# Tuning a minibinder against a WD repeat protein

The target is a WD domain, G-beta repeat protein from Rhabditida.

Target sequence: MLNCRVYDLGRCQLVKKCITGIKHIGAMIPDVQGENLFVGGLDRKFVWLDLQLSNKPWKNFKHHNSAIRGVAYHKRYPLLATVSDDGTAMVYYARIHIDSFKDNEIYPVKRLRGHTMVDGLSMLDTVWHPTQPWLITAGADGTIALFSY

Starting binder sequence: MFLKLPLGPSMEKLSPEERYRHVRLIVRILAKGIPASNLREEIKKYPPSTRRVLESALPAMLKIQRAMEALRN

The predicted pose of the binder on its target:
Amino acid sequence: MLNCRVYDLGRCQLVKKCITGIKHIGAMIPDVQGENLFVGGLDRKFVWLDLQLSNKPWKNFKHHNSAIRGVAYHKRYPLLATVSDDGTAMVYYARIHIDSFKDNEIYPVKRLRGHTMVDGLSMLDTVWHPTQPWLITAGADGTIALFSY
Amino acid sequence: MFLKLPLGPSMEKLSPEERYRHVRLIVRILAKGIPASNLREEIKKYPPSTRRVLESALPAMLKIQRAMEALRN
Repeated sequence: MLNCRVYDLGRCQLVKKCITGIKHIGAMIPDVQGENLFVGGLDRKFVWLDLQLSNKPWKNFKHHNSAIRGVAYHKRYPLLATVSDDGTAMVYYARIHIDSFKDNEIYPVKRLRGHTMVDGLSMLDTVWHPTQPWLITAGADGTIALFSY
Repeated sequence: MFLKLPLGPSMEKLSPEERYRHVRLIVRILAKGIPASNLREEIKKYPPSTRRVLESALPAMLKIQRAMEALRN
């Protein structure tokens, strides 16, 4: 699927079509305001769409060597995480500016490891702790890991 | 990495899709920030088949939640 569709569930109508450039989406998450979309693909691509700016990706990255299975954006800190079958999580500083005159920011901060690969899968999902900058990852090896640096 | 825990032998017996679904669910439960003392009540809200898997994973879930509570202090 190279496109995604954004719906307003209260109105039950299509609001926007966006072009991700990702054929097979593995994980996708909007920001709280529904103005940004973070998409990770099974083809290793990761994109950030600023839906107020364009229906095309604002930024794209290919830091993972295999399929992306999870994406999480922290509710309090400007932290974004992606997890992949390559056995790693990438943590990004990812600032969303409410003021439309300031540019959004993103850069990689750290690569985390901790799960054994099983049948070509490694990290299956990730979430942030609700208040603390602590990442929780779920592994195909049947384990959960906590990263708290 | 601060802590890594196995979720129990029941995960290895599930089909890949069932394992994927349950592991995702467990991390999302932990993300709710539910106190360790309340986790047993939380898992009772799920259908019986899901609850059996969560009960098998509960020791690991409790250890992770308690570790997070200790880090805050």

Every structure here, and every gain, loss or tie in binding, is computed rather than measured.

## The binder's strand and the loop after it

Q: The binder's loop residue Leu7 lies against target Gly142, Thr143 and Ile144, with a backbone hydrogen bond to Gly142. With L7S, is predicted binding tightened or loosened?

A: Seemingly neither, so leucine stays. Ser7 loses the packing but keeps the backbone bond and adds a hydrogen bond to the Gly142 backbone, which may compensate.

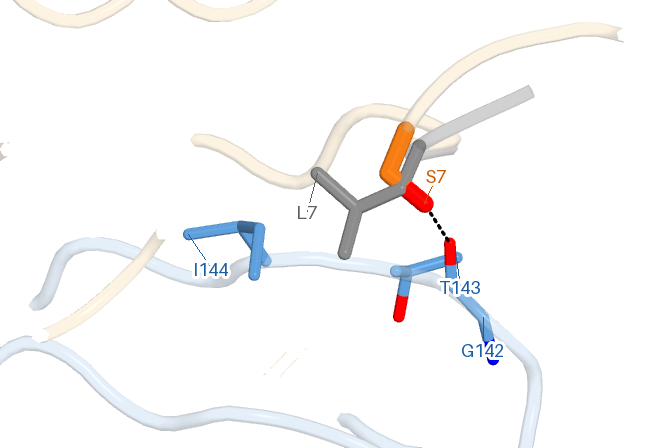
L7S beside target Gly142, Thr143 and Ile144, with the old side chain gray, the new one orange and target residues blue. The close-ups each come from a single predicted structure, whose polar contacts are dashed; the discussion ignores those that don't recur across predictions.

Q: L7Q replaces the same leucine, resting on target Gly142 through Ile144, with glutamine. How would you characterise the effect?

A: Strongly unfavourable: predicted binding suffers greatly. Gln7 keeps only the backbone bond. It probably gives up leucine's packing without the compensating bond that the shorter serine makes.

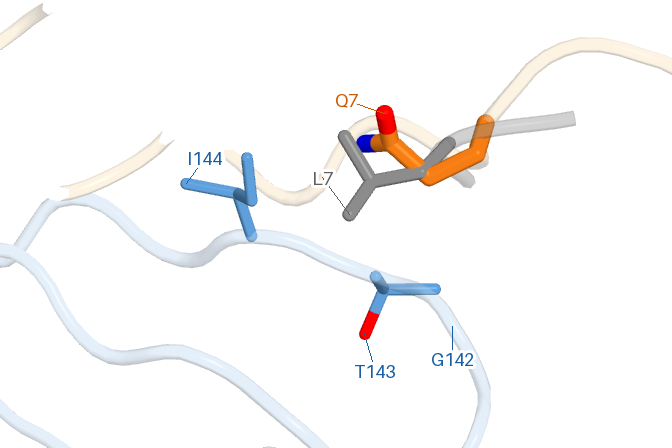
L7Q beside target Gly142, Thr143 and Ile144.

Q: In the binder's strand, Leu5 pairs backbone to backbone with target Ile144. Evaluate L5D: better binder, worse binder, or equivalent?

A: Worse binder, as modelled. Asp5 keeps the pairing, and shifts at binder Met1 and Phe2 resemble those in the harmless L7S, so contacts explain little. Aspartate's low strand propensity or negative charge may be responsible.

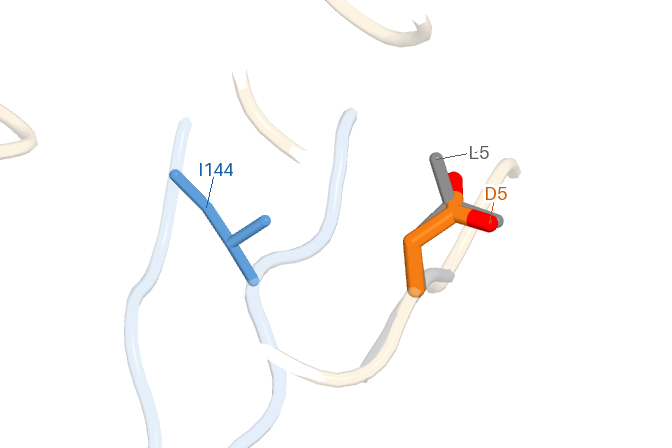
L5D beside target Ile144.

## Helix and strand contacts

Q: Leu71, in the binder's last helix, leans on target Trp134. Does L71A tighten or loosen predicted binding?

A: It loosens it, by the look of it. Ala71 still reaches Trp134, but binder Arg72 no longer does. A methyl group probably covers the broad indole ring less well.

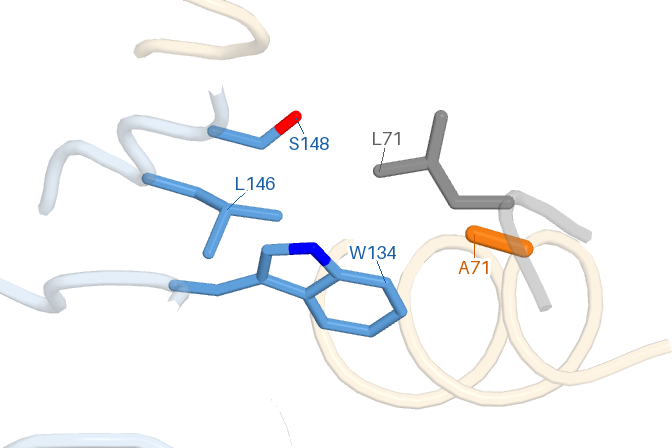
L71A with target Trp134, Leu146 and Ser148.

Q: Pro6, in the binder's strand, only grazes target Gly142 and Thr143. What is the effect of P6L?

A: Neutral: predicted binding is about the same, and proline stays. Leu6 settles against Thr143, and binder Tyr20 and Arg24 gain contacts too, without evident benefit.

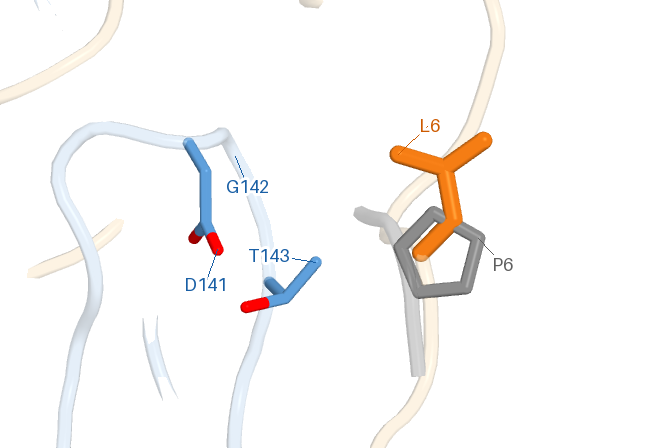
P6L with target Asp141, Gly142 and Thr143.

Q: Arg28, in the binder's second helix, forms a salt bridge with target Asp125. Is R28M better, worse or equivalent?

A: A worse binder is predicted. Met28 finds no lasting contact, and binder Val27 loses its hold on target Ile136, Ala138 and Ile144. The charge pair may help seat the helix on that hydrophobic patch.

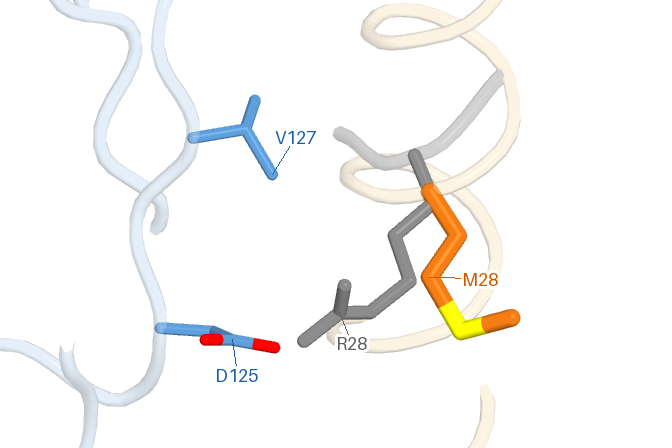
R28M with target Asp125 and Val127.

Q: Further along that helix, Ala31 touches target Val127. With A31Y, is binding tightened or loosened?

A: Loosened, the prediction suggests. Tyr31 contacts target Val127 and Trp128 and hydrogen-bonds to Lys75, but binder Arg72 parts from target Thr131 and Trp134. The bulky ring may win local contacts at the expense of the neighbouring fit.

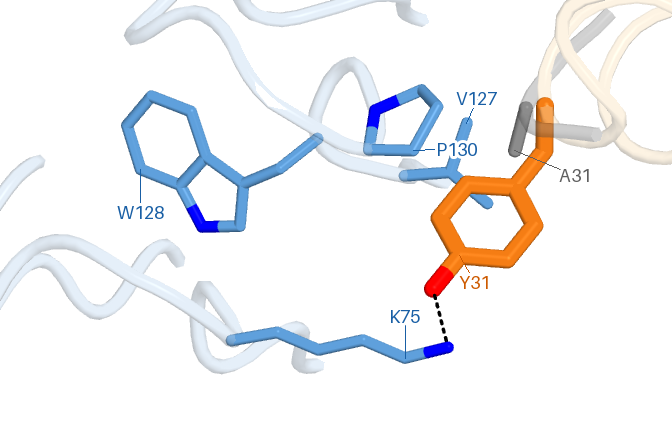
A31Y with target Lys75, Val127, Trp128 and Pro130.

Q: Earlier in the same helix, Tyr20 rests on target Leu124. How would you characterise Y20N?

A: Favourable: predicted binding improves, and this variant becomes the best design so far. Asn20 still touches Leu124. Binder Arg19 now hydrogen-bonds to the backbone of target Ala140, while binder Arg24 lies against Leu124 and bonds to its backbone. The smaller side chain may let these arginines approach.

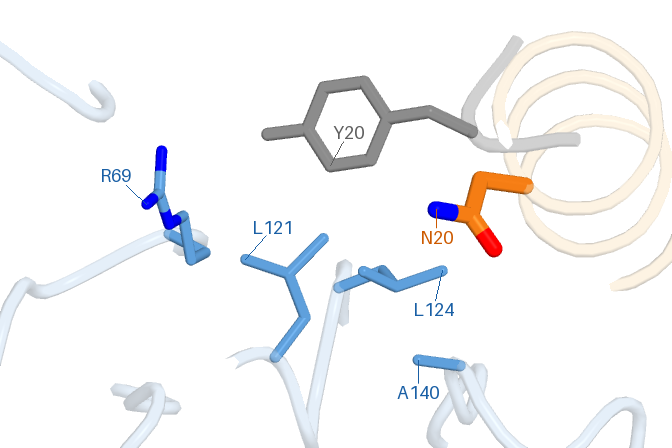
Y20N with target Arg69, Leu121, Leu124 and Ala140.

Q: Arg72, in the binder's last helix, hydrogen-bonds to target Thr131 and touches Trp134. Evaluate R72M, added to Y20N: better, worse or equivalent?

A: Better binder, by prediction, so Y20N/R72M is carried forward. Met72 nestles against target Gln132 and Trp134. The Thr131 bond goes, as does the salt bridge from binder Arg24 to target Asp125, but a flexible nonpolar chain beside the tryptophan plausibly outweighs both.

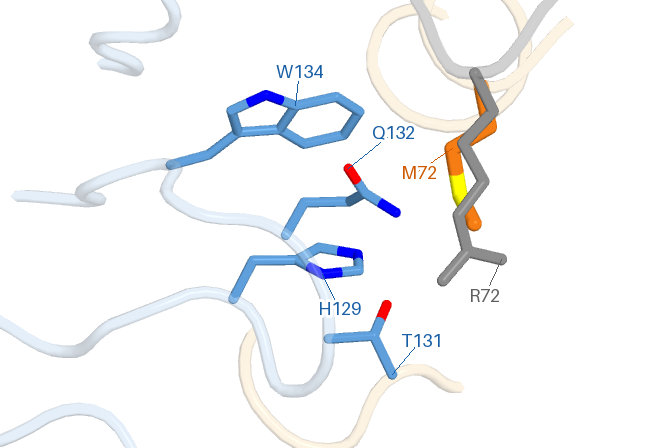
R72M with target His129, Thr131, Gln132 and Trp134.

## The binder's N-terminus

Q: In the best design so far, the binder's strand residue Phe2 contacts target Gly114, Ala145 and Phe147. Does F2L tighten or loosen predicted binding?

A: Seemingly neither. Leu2 touches target Leu146 and Ser148 and pairs with the Leu146 backbone, while binder Met1 loses its bonds to Ser148. This looks like an even trade, and Phe2 stays.

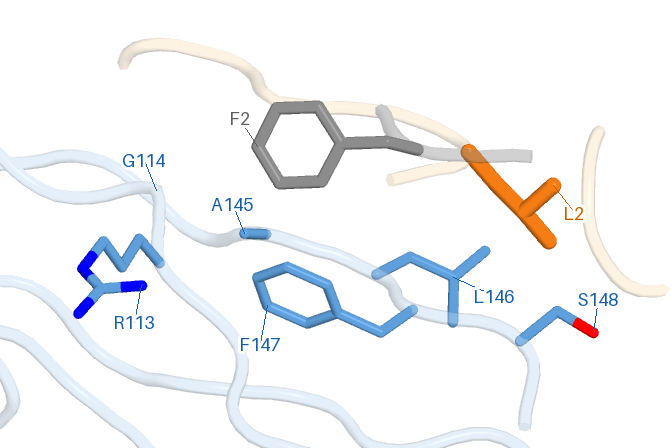
F2L with target Gly114, Ala145, Leu146, Phe147 and Ser148.

Q: Lys4, also in the binder's strand, touches target Gly114 and Thr143, bonds to the Gly114 backbone and forms a salt bridge with Asp141. What is the effect of K4N?

A: Neutral: computed binding is essentially unaltered, and Lys4 stays. Asn4 keeps the Gly114 bond and gains one to Thr143, perhaps offsetting the lost salt bridge.

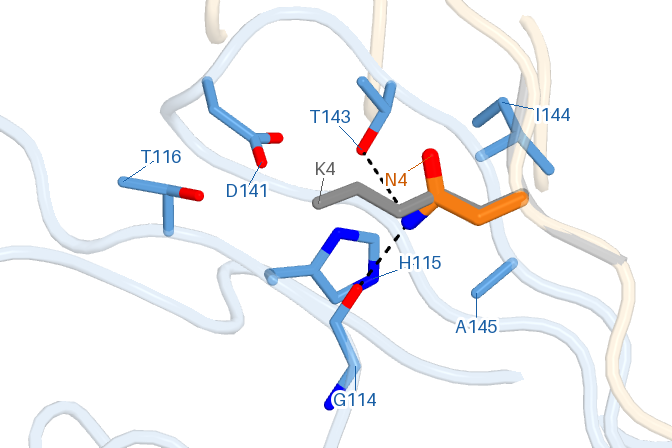
K4N with target Gly114, Asp141 and Thr143.

Q: At the binder's tip, Met1 hydrogen-bonds through its backbone to target Ser148. Is M1Q better, worse or equivalent?

A: Equivalent, as modelled, and it is not kept. Gln1 still pairs with the Ser148 backbone, an interaction that probably depends little on the side chain.

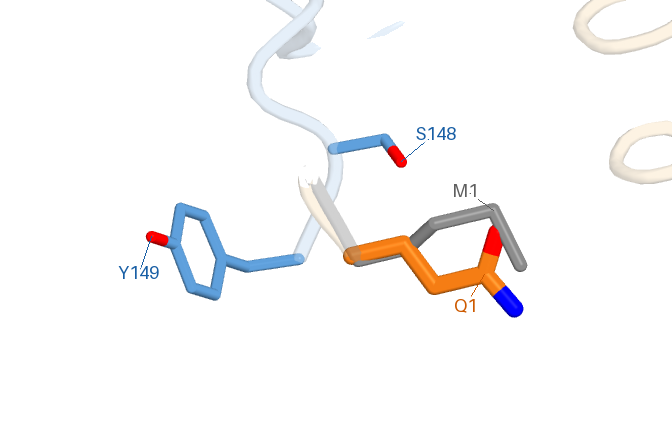
M1Q with target Ser148 and Tyr149.

## Across the target's strands

Q: Ile26, in the binder's second helix, sits against target Ile144. With I26R, is binding tightened or loosened?

A: Greatly loosened, by prediction. Arg26 makes no stable target contact, and binder Phe2 and Lys4 lose their packing against target Gly114. A few contacts appear elsewhere, but a long charged chain probably fits poorly at this hydrophobic spot.

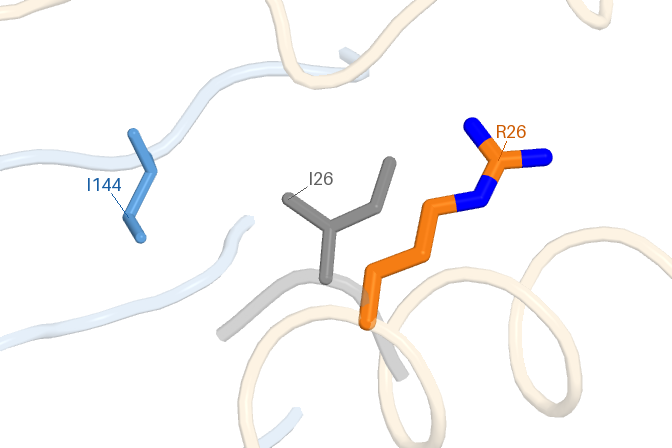
I26R beside target Ile144.

Q: Binder Leu5 still pairs with the backbone of target Ile144. How would you characterise L5R?

A: Neutral: predicted binding hardly changes, and leucine stays. Arg5 preserves the pairing. The position therefore seems not to need a hydrophobic residue, and the earlier loss with L5D was likely due to aspartate's own properties.

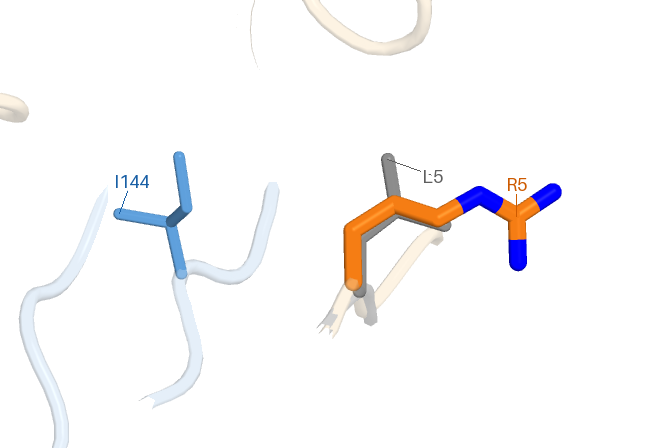
L5R beside target Ile144.

Q: F2S removes the binder's aromatic ring from target Gly114, Ala145 and Phe147. Better binder, worse binder, or equivalent?

A: Equivalent, in the prediction, so it is not adopted. Ser2 touches only Phe147. With leucine and serine both tolerated, the ring appears to contribute little.

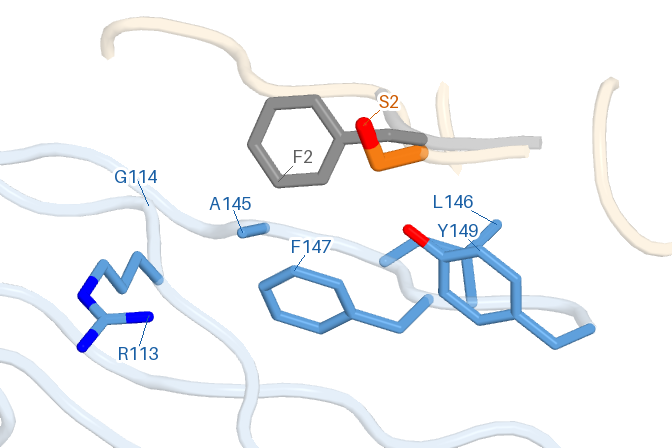
F2S with target Gly114, Ala145 and Phe147.

Q: In the binder's second helix, Ala31 meets target Val127. Does A31G tighten or loosen predicted binding?

A: It tightens it, by the look of it, and the substitution is kept. Gly31 only skims target Val127, Trp128 and Pro130, while binder Val27 trades target Val127 for Thr137. Glycine usually costs helix stability, but here less bulk may let the helix settle, consistent with the loss on adding tyrosine.

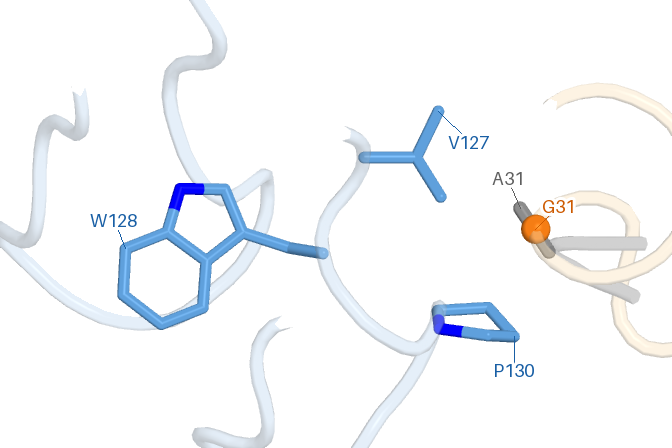
A31G with target Val127, Trp128 and Pro130.

## The whole interface

The best design overall is Y20N/A31G/R72M. It is predicted to bind far better than the start, and its interface is modelled with confidence.

Final binder sequence: MFLKLPLGPSMEKLSPEERNRHVRLIVRILGKGIPASNLREEIKKYPPSTRRVLESALPAMLKIQRAMEALMN

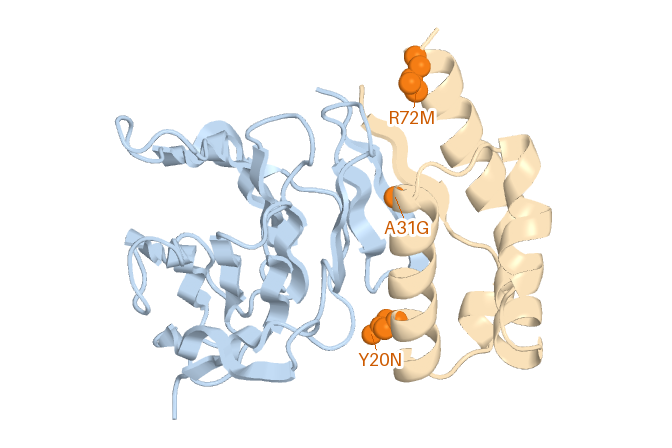
The final complex, with the target pale blue, the binder pale orange and the substitutions Y20N/A31G/R72M as orange spheres.

The predictions favour a binder strand whose backbone pairs with the target from Gly142 to Ser148, through binder positions 1, 3, 5 and 7. Positions 1, 2, 4 and 6 tolerate the side chains tried. Position 5 accepts leucine or arginine, and position 7 leucine or serine.

In the binder's second helix, they favour hydrophobic Ile26 against target Ile144 and positively charged Arg28 opposite target Asp125. Binder Val23, Val27, Ile64 and Met68 also cover the target's nonpolar surface, though no variant tests them. Smaller residues do better at two positions, asparagine at 20 and glycine at 31. Around target Trp134, the preference is for sizeable nonpolar side chains, binder Leu71 and Met72.

The substitutions to avoid, by these predictions, are above all glutamine at binder position 7 and arginine at 26, followed by aspartate at 5, methionine at 28, tyrosine at 31 and alanine at 71.